Biochemist: The target is a putative methyltransferase from Histoplasma: MYAAIRDWPKLVERCFNHLTPGCWAEFQDFDVPWYSDDGTYDAESSLGRWYKLFYKATRQHGRELSPGPKLEGWVRGAGFTDVVVKKMRVPVGRWPKDPKLKTVGTWNLLQVIEGMEGFSMALFSRVLGWSPDAIQAFVSEVVKDLRNPKMHAQFDLYIVYGRKPETSK

The starting minibinder is: QDLDFDGDFVVVAEFGGYTHIFDGDDPDDPLLRLLLALILAAARRNGSRAVRRVYRRYRRRYRRRRR

Predicted structure:
Amino acid sequence: MYAAIRDWPKLVERCFNHLTPGCWAEFQDFDVPWYSDDGTYDAESSLGRWYKLFYKATRQHGRELSPGPKLEGWVRGAGFTDVVVKKMRVPVGRWPKDPKLKTVGTWNLLQVIEGMEGFSMALFSRVLGWSPDAIQAFVSEVVKDLRNPKMHAQFDLYIVYGRKPETSK
Amino acid sequence: QDLDFDGDFVVVAEFGGYTHIFDGDDPDDPLLRLLLALILAAARRNGSRAVRRVYRRYRRRYRRRRR
């Protein structure tokens, strides 16, 4: 499964069509630049190098990774009402002191690690020509960075939600 | 990608985005909604009964305010 959602308008439309009138749907997409607020994220680390290669490979494949500003338009265009747009910062890892953020960061770390292995294999092999062994060795080093509790990594999340009208149409 | 409809909450878990569907009684806190989506995605990928139990506990805790 190639990871990025490539046809947001189609996904939003399908969700609207399957949604029971009066119910809500929420659409989320991460902005993929990694950063930290305290300088502990190192763009020259294995994780930083992974992001640069990910960005290069994704652009070479012809896809844009920042649909956030466009999500509102697609959601409204599909027929959703009461639309809300939010942007928030989401931690990766257990490093936040706040218990809620720590829990979110723990689960986000799991999804990042699980996605990274399969995504790197699919993308770096096909688009950048890397061997499976080279990809696996590189991903292993990236996972070590991700599990480092001293690196306070995070990225942005765009959130758009709306309601299917009660009336027919 | 596959749409997976659960009567309470739909999650399309892919790198770069999540989609959930809810009936409007979920918490008014988008961070909590994200947490539920992340837990559900993990439960579906791993098949873990324990993780699904965690998901149901969190969902019940955060949705019951409407009742």

Structural biologist: All structures and binding changes here are computed predictions, not laboratory measurements.

Biochemist: In the binder's first helix, Leu31 touches the target's Met88, Lys100 and Val104, while Leu35 and Ile39 meet its Trp107. How does L31F/L35E/I39S look for binding?

Structural biologist: Unremarkable, with predicted binding unchanged, so the start remains the incumbent. Phe31 touches the target's Met88 and Leu101, and Glu35 and Ser39 still reach Trp107, which may explain the tolerance.

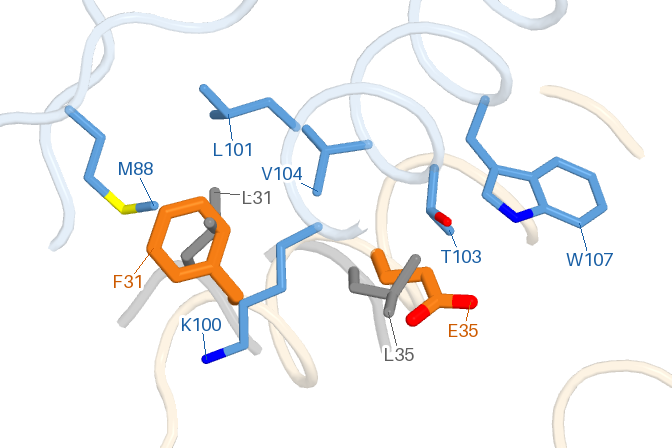
L31F/L35E near the target's Met88, Val104 and Trp107, with old side chains gray, new ones orange and target residues blue. In every panel, a dashed line is a polar contact in that particular model; the text counts only contacts that most of the models share.

Biochemist: Gly16, in a binder loop, makes a backbone hydrogen bond with the target's Phe30. Does the G16F variant hold on as well as before?

Structural biologist: Yes, and even better in the prediction, so it becomes the incumbent. The ring settles among the target's Phe30, Trp50, Val112, Gly115, Met116 and Phe119, probably filling a hydrophobic pocket that glycine cannot.

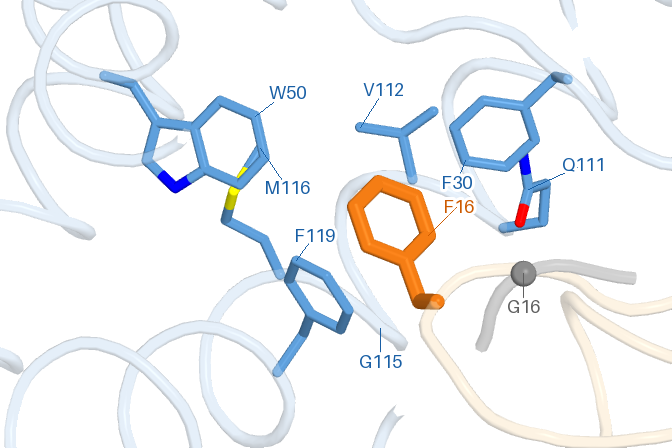
G16F with the target's Phe30, Trp50 and Phe119, the old binder overlaid on the new pose.

Biochemist: Will E14A/F16Y let the binder engage more strongly? It alters that ring and strand residue Glu14, which hydrogen-bonds to the target's Arg6, Trp8 and Gln28 near its acidic Asp29.

Structural biologist: No, about as strongly, by prediction, and the incumbent stays. Ala14 keeps the backbone bond to Gln28, while Tyr16 occupies the pocket without reaching Trp50 or Phe119. Relief from charge repulsion might offset the lost contacts.

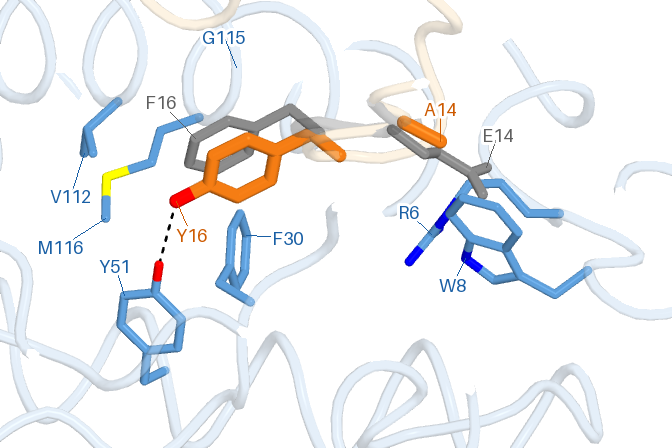
E14A/F16Y beside the target's Arg6, Trp8, Phe30 and Val112.

Biochemist: In the first helix, Leu31 rests on the target's Met88, Lys100 and Val104, Ala42 on its Trp107, Leu110 and Gln111, and Asn46 has no steady partner. How does L31A/A42V/N46T look?

Structural biologist: Promising: predicted binding improves, and all three carry forward. Ala31 only grazes the target's Met88, Val42 keeps alanine's partners, and Thr46 reaches Glu114. A snugger fit at 42 and 46 could explain it, but no mutation is isolated.

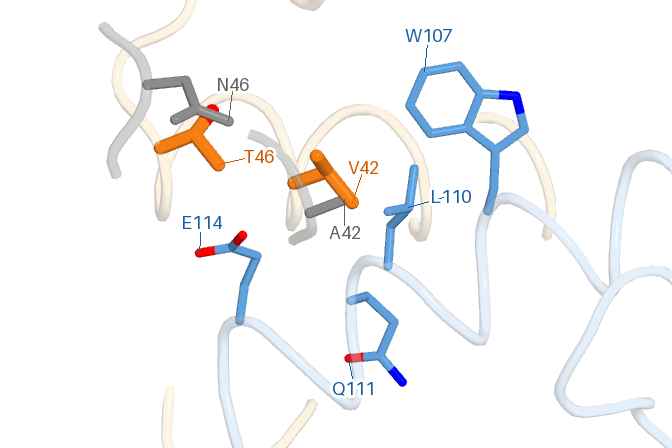
A42V/N46T against the target's Trp107, Leu110, Gln111 and Glu114.

Biochemist: Does D8P/F9Y/L34F hold on as well? The binder's Asp8 pairs with the target's Trp24 backbone, strand residue Phe9 touches its Trp24, Glu26 and Tyr161, and helical Leu34 its Met88, Val90 and Leu157.

Structural biologist: Even better, the prediction says, making this the incumbent. Pro8 preserves the pairing, Tyr9's hydroxyl bonds to the target's Glu26, and Phe34 spans its Gln28, Phe30, Val90, Val104 and Leu157. The extra bond and broader packing may both contribute.

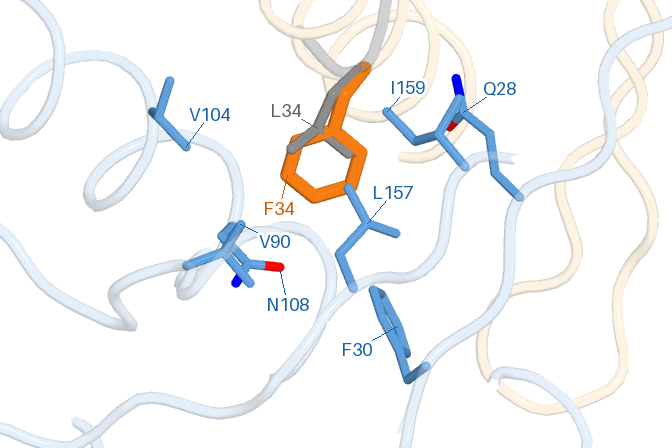
L34F among the target's Gln28, Phe30, Val90, Val104 and Leu157.

Biochemist: The binder's Ala31 touches only the target's Met88. Will A31L make it engage more strongly?

Structural biologist: No, about as strongly in the model, so alanine stays. Leucine regains the target's Lys100 and Val104, but that packing alone apparently adds little.

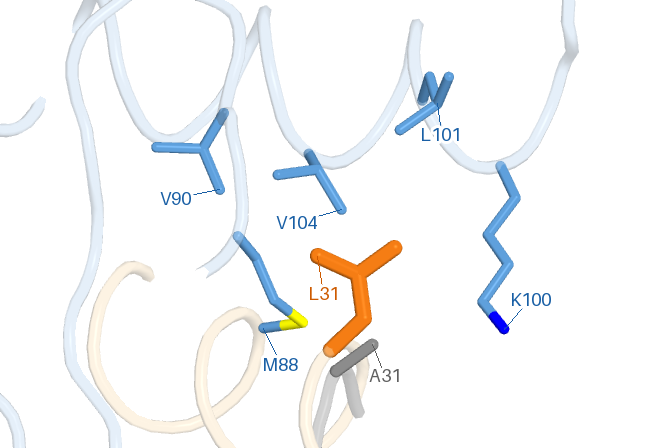
A31L beside the target's Met88, Lys100 and Val104.

Biochemist: And how does A31L/L32E look? Besides Ala31 on the target's Met88, it changes neighbouring Leu32, which just brushes its Lys100.

Structural biologist: Promising: computed binding improves, and both mutations are kept. Leu31 packs as in the previous variant, while Glu32 forms a salt bridge with Lys100. Since A31L alone is neutral, that charge pairing probably supplies the gain, at least alongside Leu31.

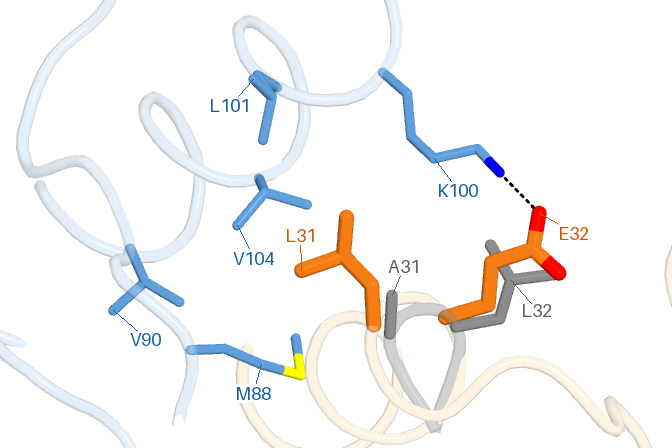
A31L/L32E beside the target's Met88, Lys100 and Val104.

Biochemist: Leu3, in the binder's opening loop, touches the target's Cys15. Does L3F hold on as well?

Structural biologist: Yes, just as well by prediction, leaving the incumbent in place. Phe3 also reaches the target's Leu11, Arg14 and His18, but the wider contact brings no evident benefit.

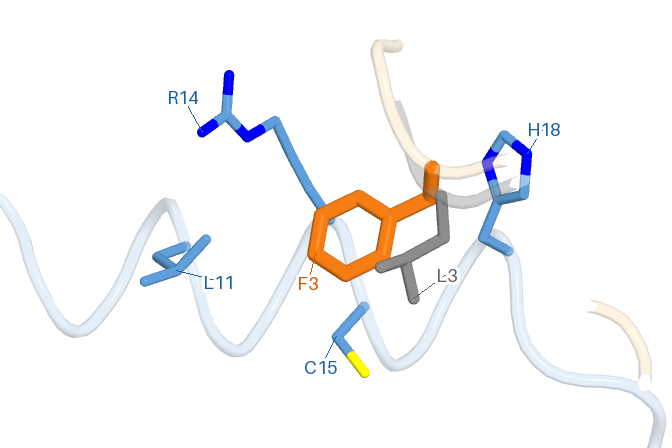
L3F against the target's Leu11, Arg14, Cys15 and His18.

Biochemist: Will F16L/R45K engage more strongly? The binder's Phe16 fills its pocket, and helical Arg45 lies on the target's Glu114 and Gly115.

Structural biologist: No, predicted binding is about the same, and neither is kept. Leu16 retains the target's Val112, Gly115 and Phe119, and Lys45 retains Glu114. The pocket apparently accepts a nonaromatic hydrophobe too.

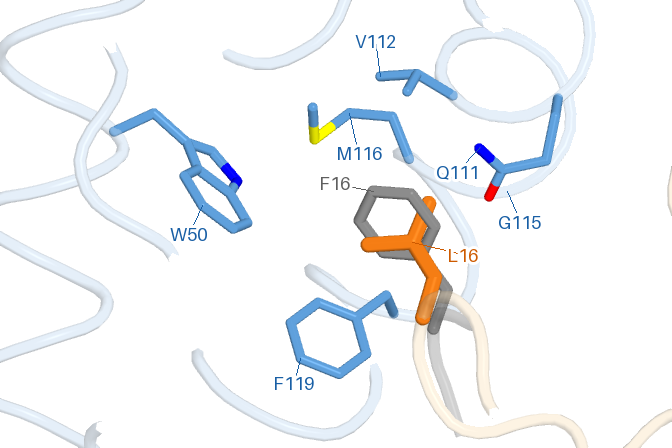
F16L among the target's Trp50, Val112, Gly115 and Phe119.

Biochemist: Asp2, in the binder's opening loop, forms a salt bridge with the target's Arg14. How does D2K look?

Structural biologist: Unremarkable: modelled binding is unchanged, and Asp2 stays. Lys2 finds no steady partner, so this bridge probably matters little.

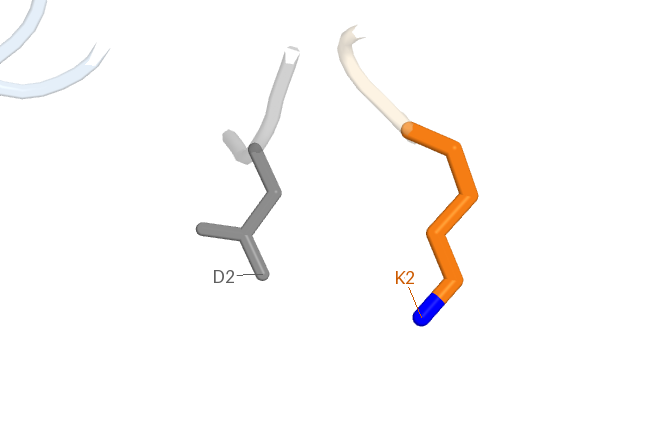
D2K with the old binder overlaid on the new pose and no target residue near enough to draw.

Biochemist: Does A41K/V54A hold on as well? Ala41, in the binder's first helix, skims the target's Gln111, and Val54, in its second, touches Trp107.

Structural biologist: No, it is predicted to hold on far less well and is dropped. Ala54 still meets Trp107. Lys41 hydrogen-bonds to Gln111, but the binder's Phe15, Phe16 and Thr46 lose contacts nearby, so the long side chain may be crowding its neighbours.

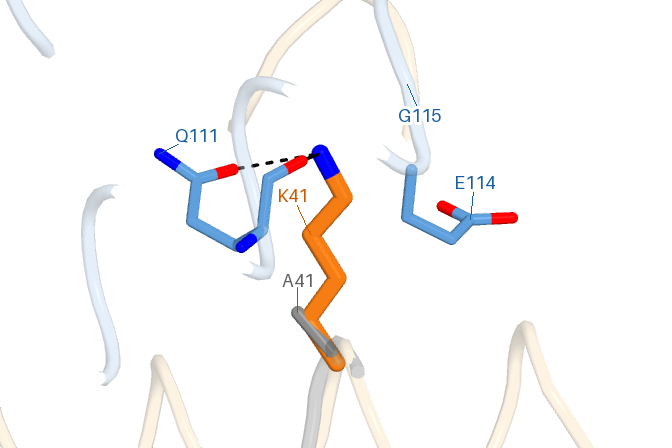
A41K beside the target's Gln111, Glu114 and Gly115.

Biochemist: The binder's loop residue Gly7 grazes the target's Cys23, and Tyr9 lies on its Trp24, Glu26 and Tyr161. Will G7M/Y9I engage more strongly?

Structural biologist: No, far less strongly in the prediction, so the incumbent stands. Met7 makes little contact, and the pose shifts: Ile9 faces the target's Leu19 and Ala25 and takes over backbone bonds to Trp24 from the binder's Pro8 and Val10. The strand pairing seems to slip, and either mutation could be responsible.

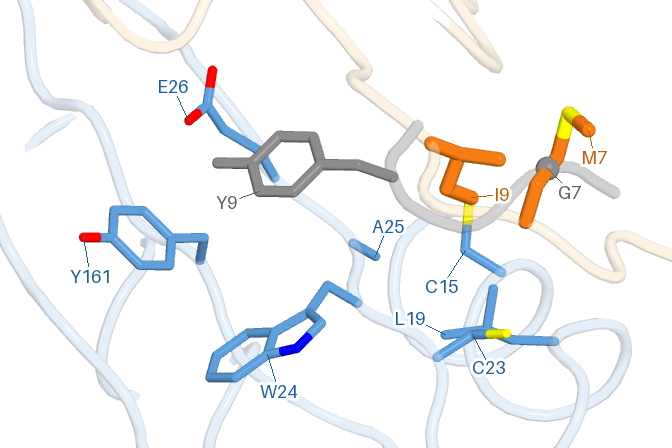
G7M/Y9I along the target's Leu19, Cys23, Trp24, Ala25 and Glu26.

Biochemist: How does V12L/F15L/V54D look? On the binder's first strand, Val12 touches the target's Leu11 and Phe27, and Phe15 its Phe30 and Gln111; helical Val54 meets its Trp107.

Structural biologist: Very poor; predicted binding deteriorates sharply, and none is kept. Leu12 adds the target's Trp8, but Leu15 and Asp54 hardly reach their partners. Lost aromatic packing or a charge beside Trp107 could account for it.

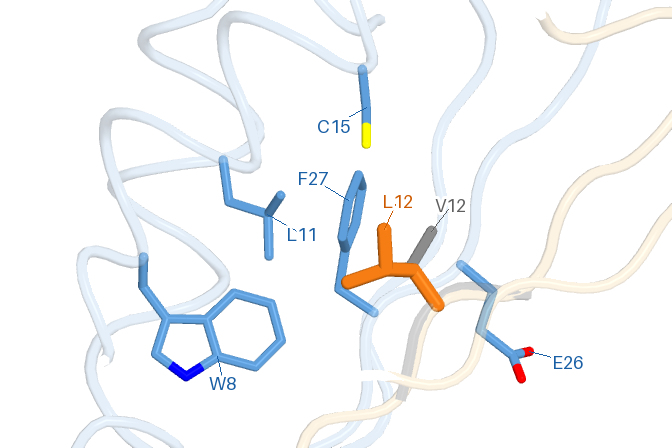
V12L among the target's Trp8, Leu11 and Phe27.

Biochemist: Val51, in the binder's second helix, also rests on the target's Trp107. Does V51I hold on as well?

Structural biologist: Just as well, according to the model, and valine stays. Isoleucine touches the same ring, and its extra carbon seems to add nothing.

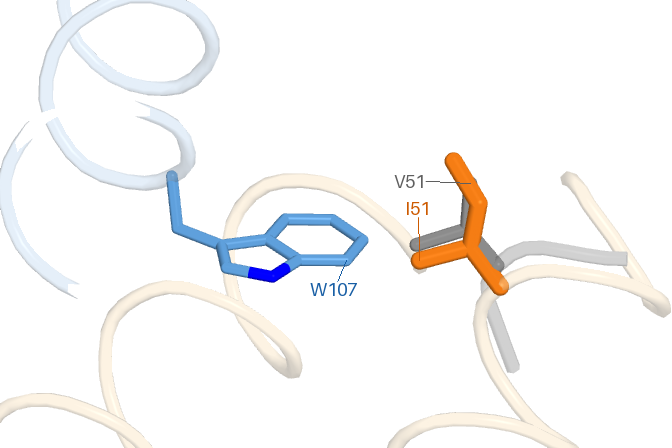
V51I against the target's Trp107.

Biochemist: Will G7Y/F16I/L38V engage more strongly? The binder's Gly7 skims the target's Cys23, Phe16 occupies the pocket, and helical Leu38 lies on the target's Trp107, Asn108 and Gln111.

Structural biologist: No, less strongly by prediction, so it is set aside. The pose shifts, Tyr7 has no steady partner, Val38 loses Asn108, and Ile16 leaves the pocket, just brushing the target's Asp29. The vacated pocket is a plausible cause, though any of the three might trigger the shift.

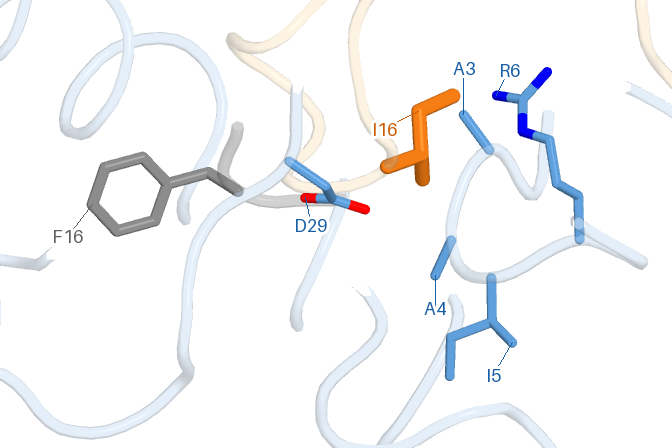
F16I near the target's Ile5, Arg6 and Asp29, the old binder overlaid on the new pose.

Biochemist: In the binder's second helix, Ala50 and Arg52 have no steady target contact, while Val54 touches the target's Trp107. How does A50P/R52Y/V54A look?

Structural biologist: Unremarkable, with computed binding unchanged and the incumbent retained. Pro50 and Tyr52 find no partners, and Ala54 keeps Trp107. That tolerance points to Lys41 as the likelier problem in A41K/V54A.

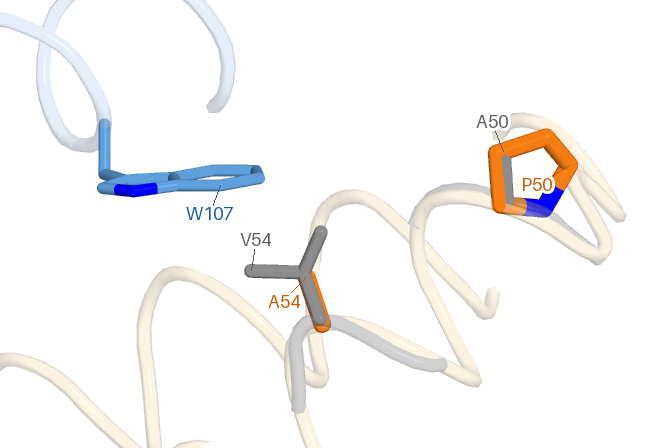
A50P/V54A with the target's Trp107.

Biochemist: Does Q1L/F16Y/R33K hold on as well? The binder's terminal Gln1 grazes the target's Arg14, Phe16 sits in the pocket, and helical Arg33 forms a salt bridge with the target's Glu26.

Structural biologist: No, it is expected to hold on less well and is dropped. Leu1 touches the target's Leu11, Tyr16 hydrogen-bonds to its Tyr51, and Lys33 keeps the bridge. Elsewhere, the binder's Asp29 loses its bridge to Lys100. Tyr16 is tolerated alongside E14A, so the contacts single out no culprit.

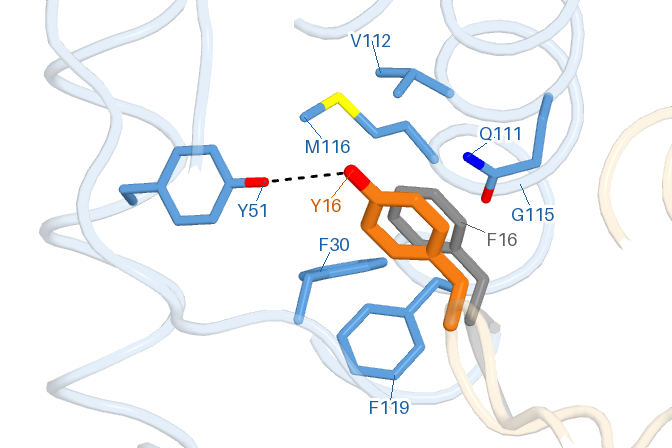
F16Y among the target's Phe30, Tyr51, Val112 and Phe119.

Biochemist: Which design is best overall?

Structural biologist: The one carrying D8P/F9Y/G16F/L32E/L34F/A42V/N46T, with Leu31 restored. It is predicted to bind far better than the start, with a confidently modelled interface: QDLDFDGPYVVVAEFFGYTHIFDGDDPDDPLERFLLALILAVARRTGSRAVRRVYRRYRRRYRRRRR

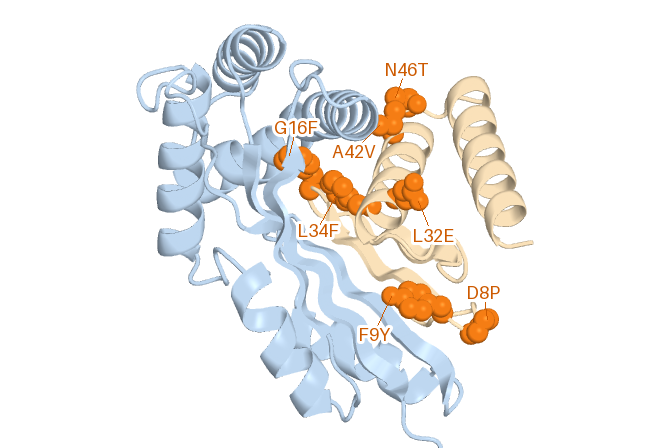
The final complex, with the target pale blue, the binder pale orange and side chains that differ from the start as orange spheres.

Biochemist: So what does this target want from a binder?

Structural biologist: The predictions favor a strand, binder residues 8 to 14, pairing with the target's backbone from Trp24 to Gln28, with Tyr9 bonding to Glu26 and Phe15 covering Phe30. Position 16 wants a large hydrophobe for the pocket by the target's Val112 and Phe119: phenylalanine beats glycine, and leucine seems acceptable.

The binder's helices should offer hydrophobic side chains: Phe34 toward the target's Val90 and Leu157, and Leu35, Leu38, Val42, Val51 and Val54 around its Trp107. Opposite charges suit the rim, with the binder's Glu32 facing Lys100 and Arg33 facing Glu26.

Enlarging binder residues 3, 31 or 51 alone brings no predicted gain. The combinations to avoid replace Gly7 with something bulky, strip the rings from 9 or 15, or put isoleucine at 16, lysine at 41 or aspartate at 54, though none of these changes is assessed alone.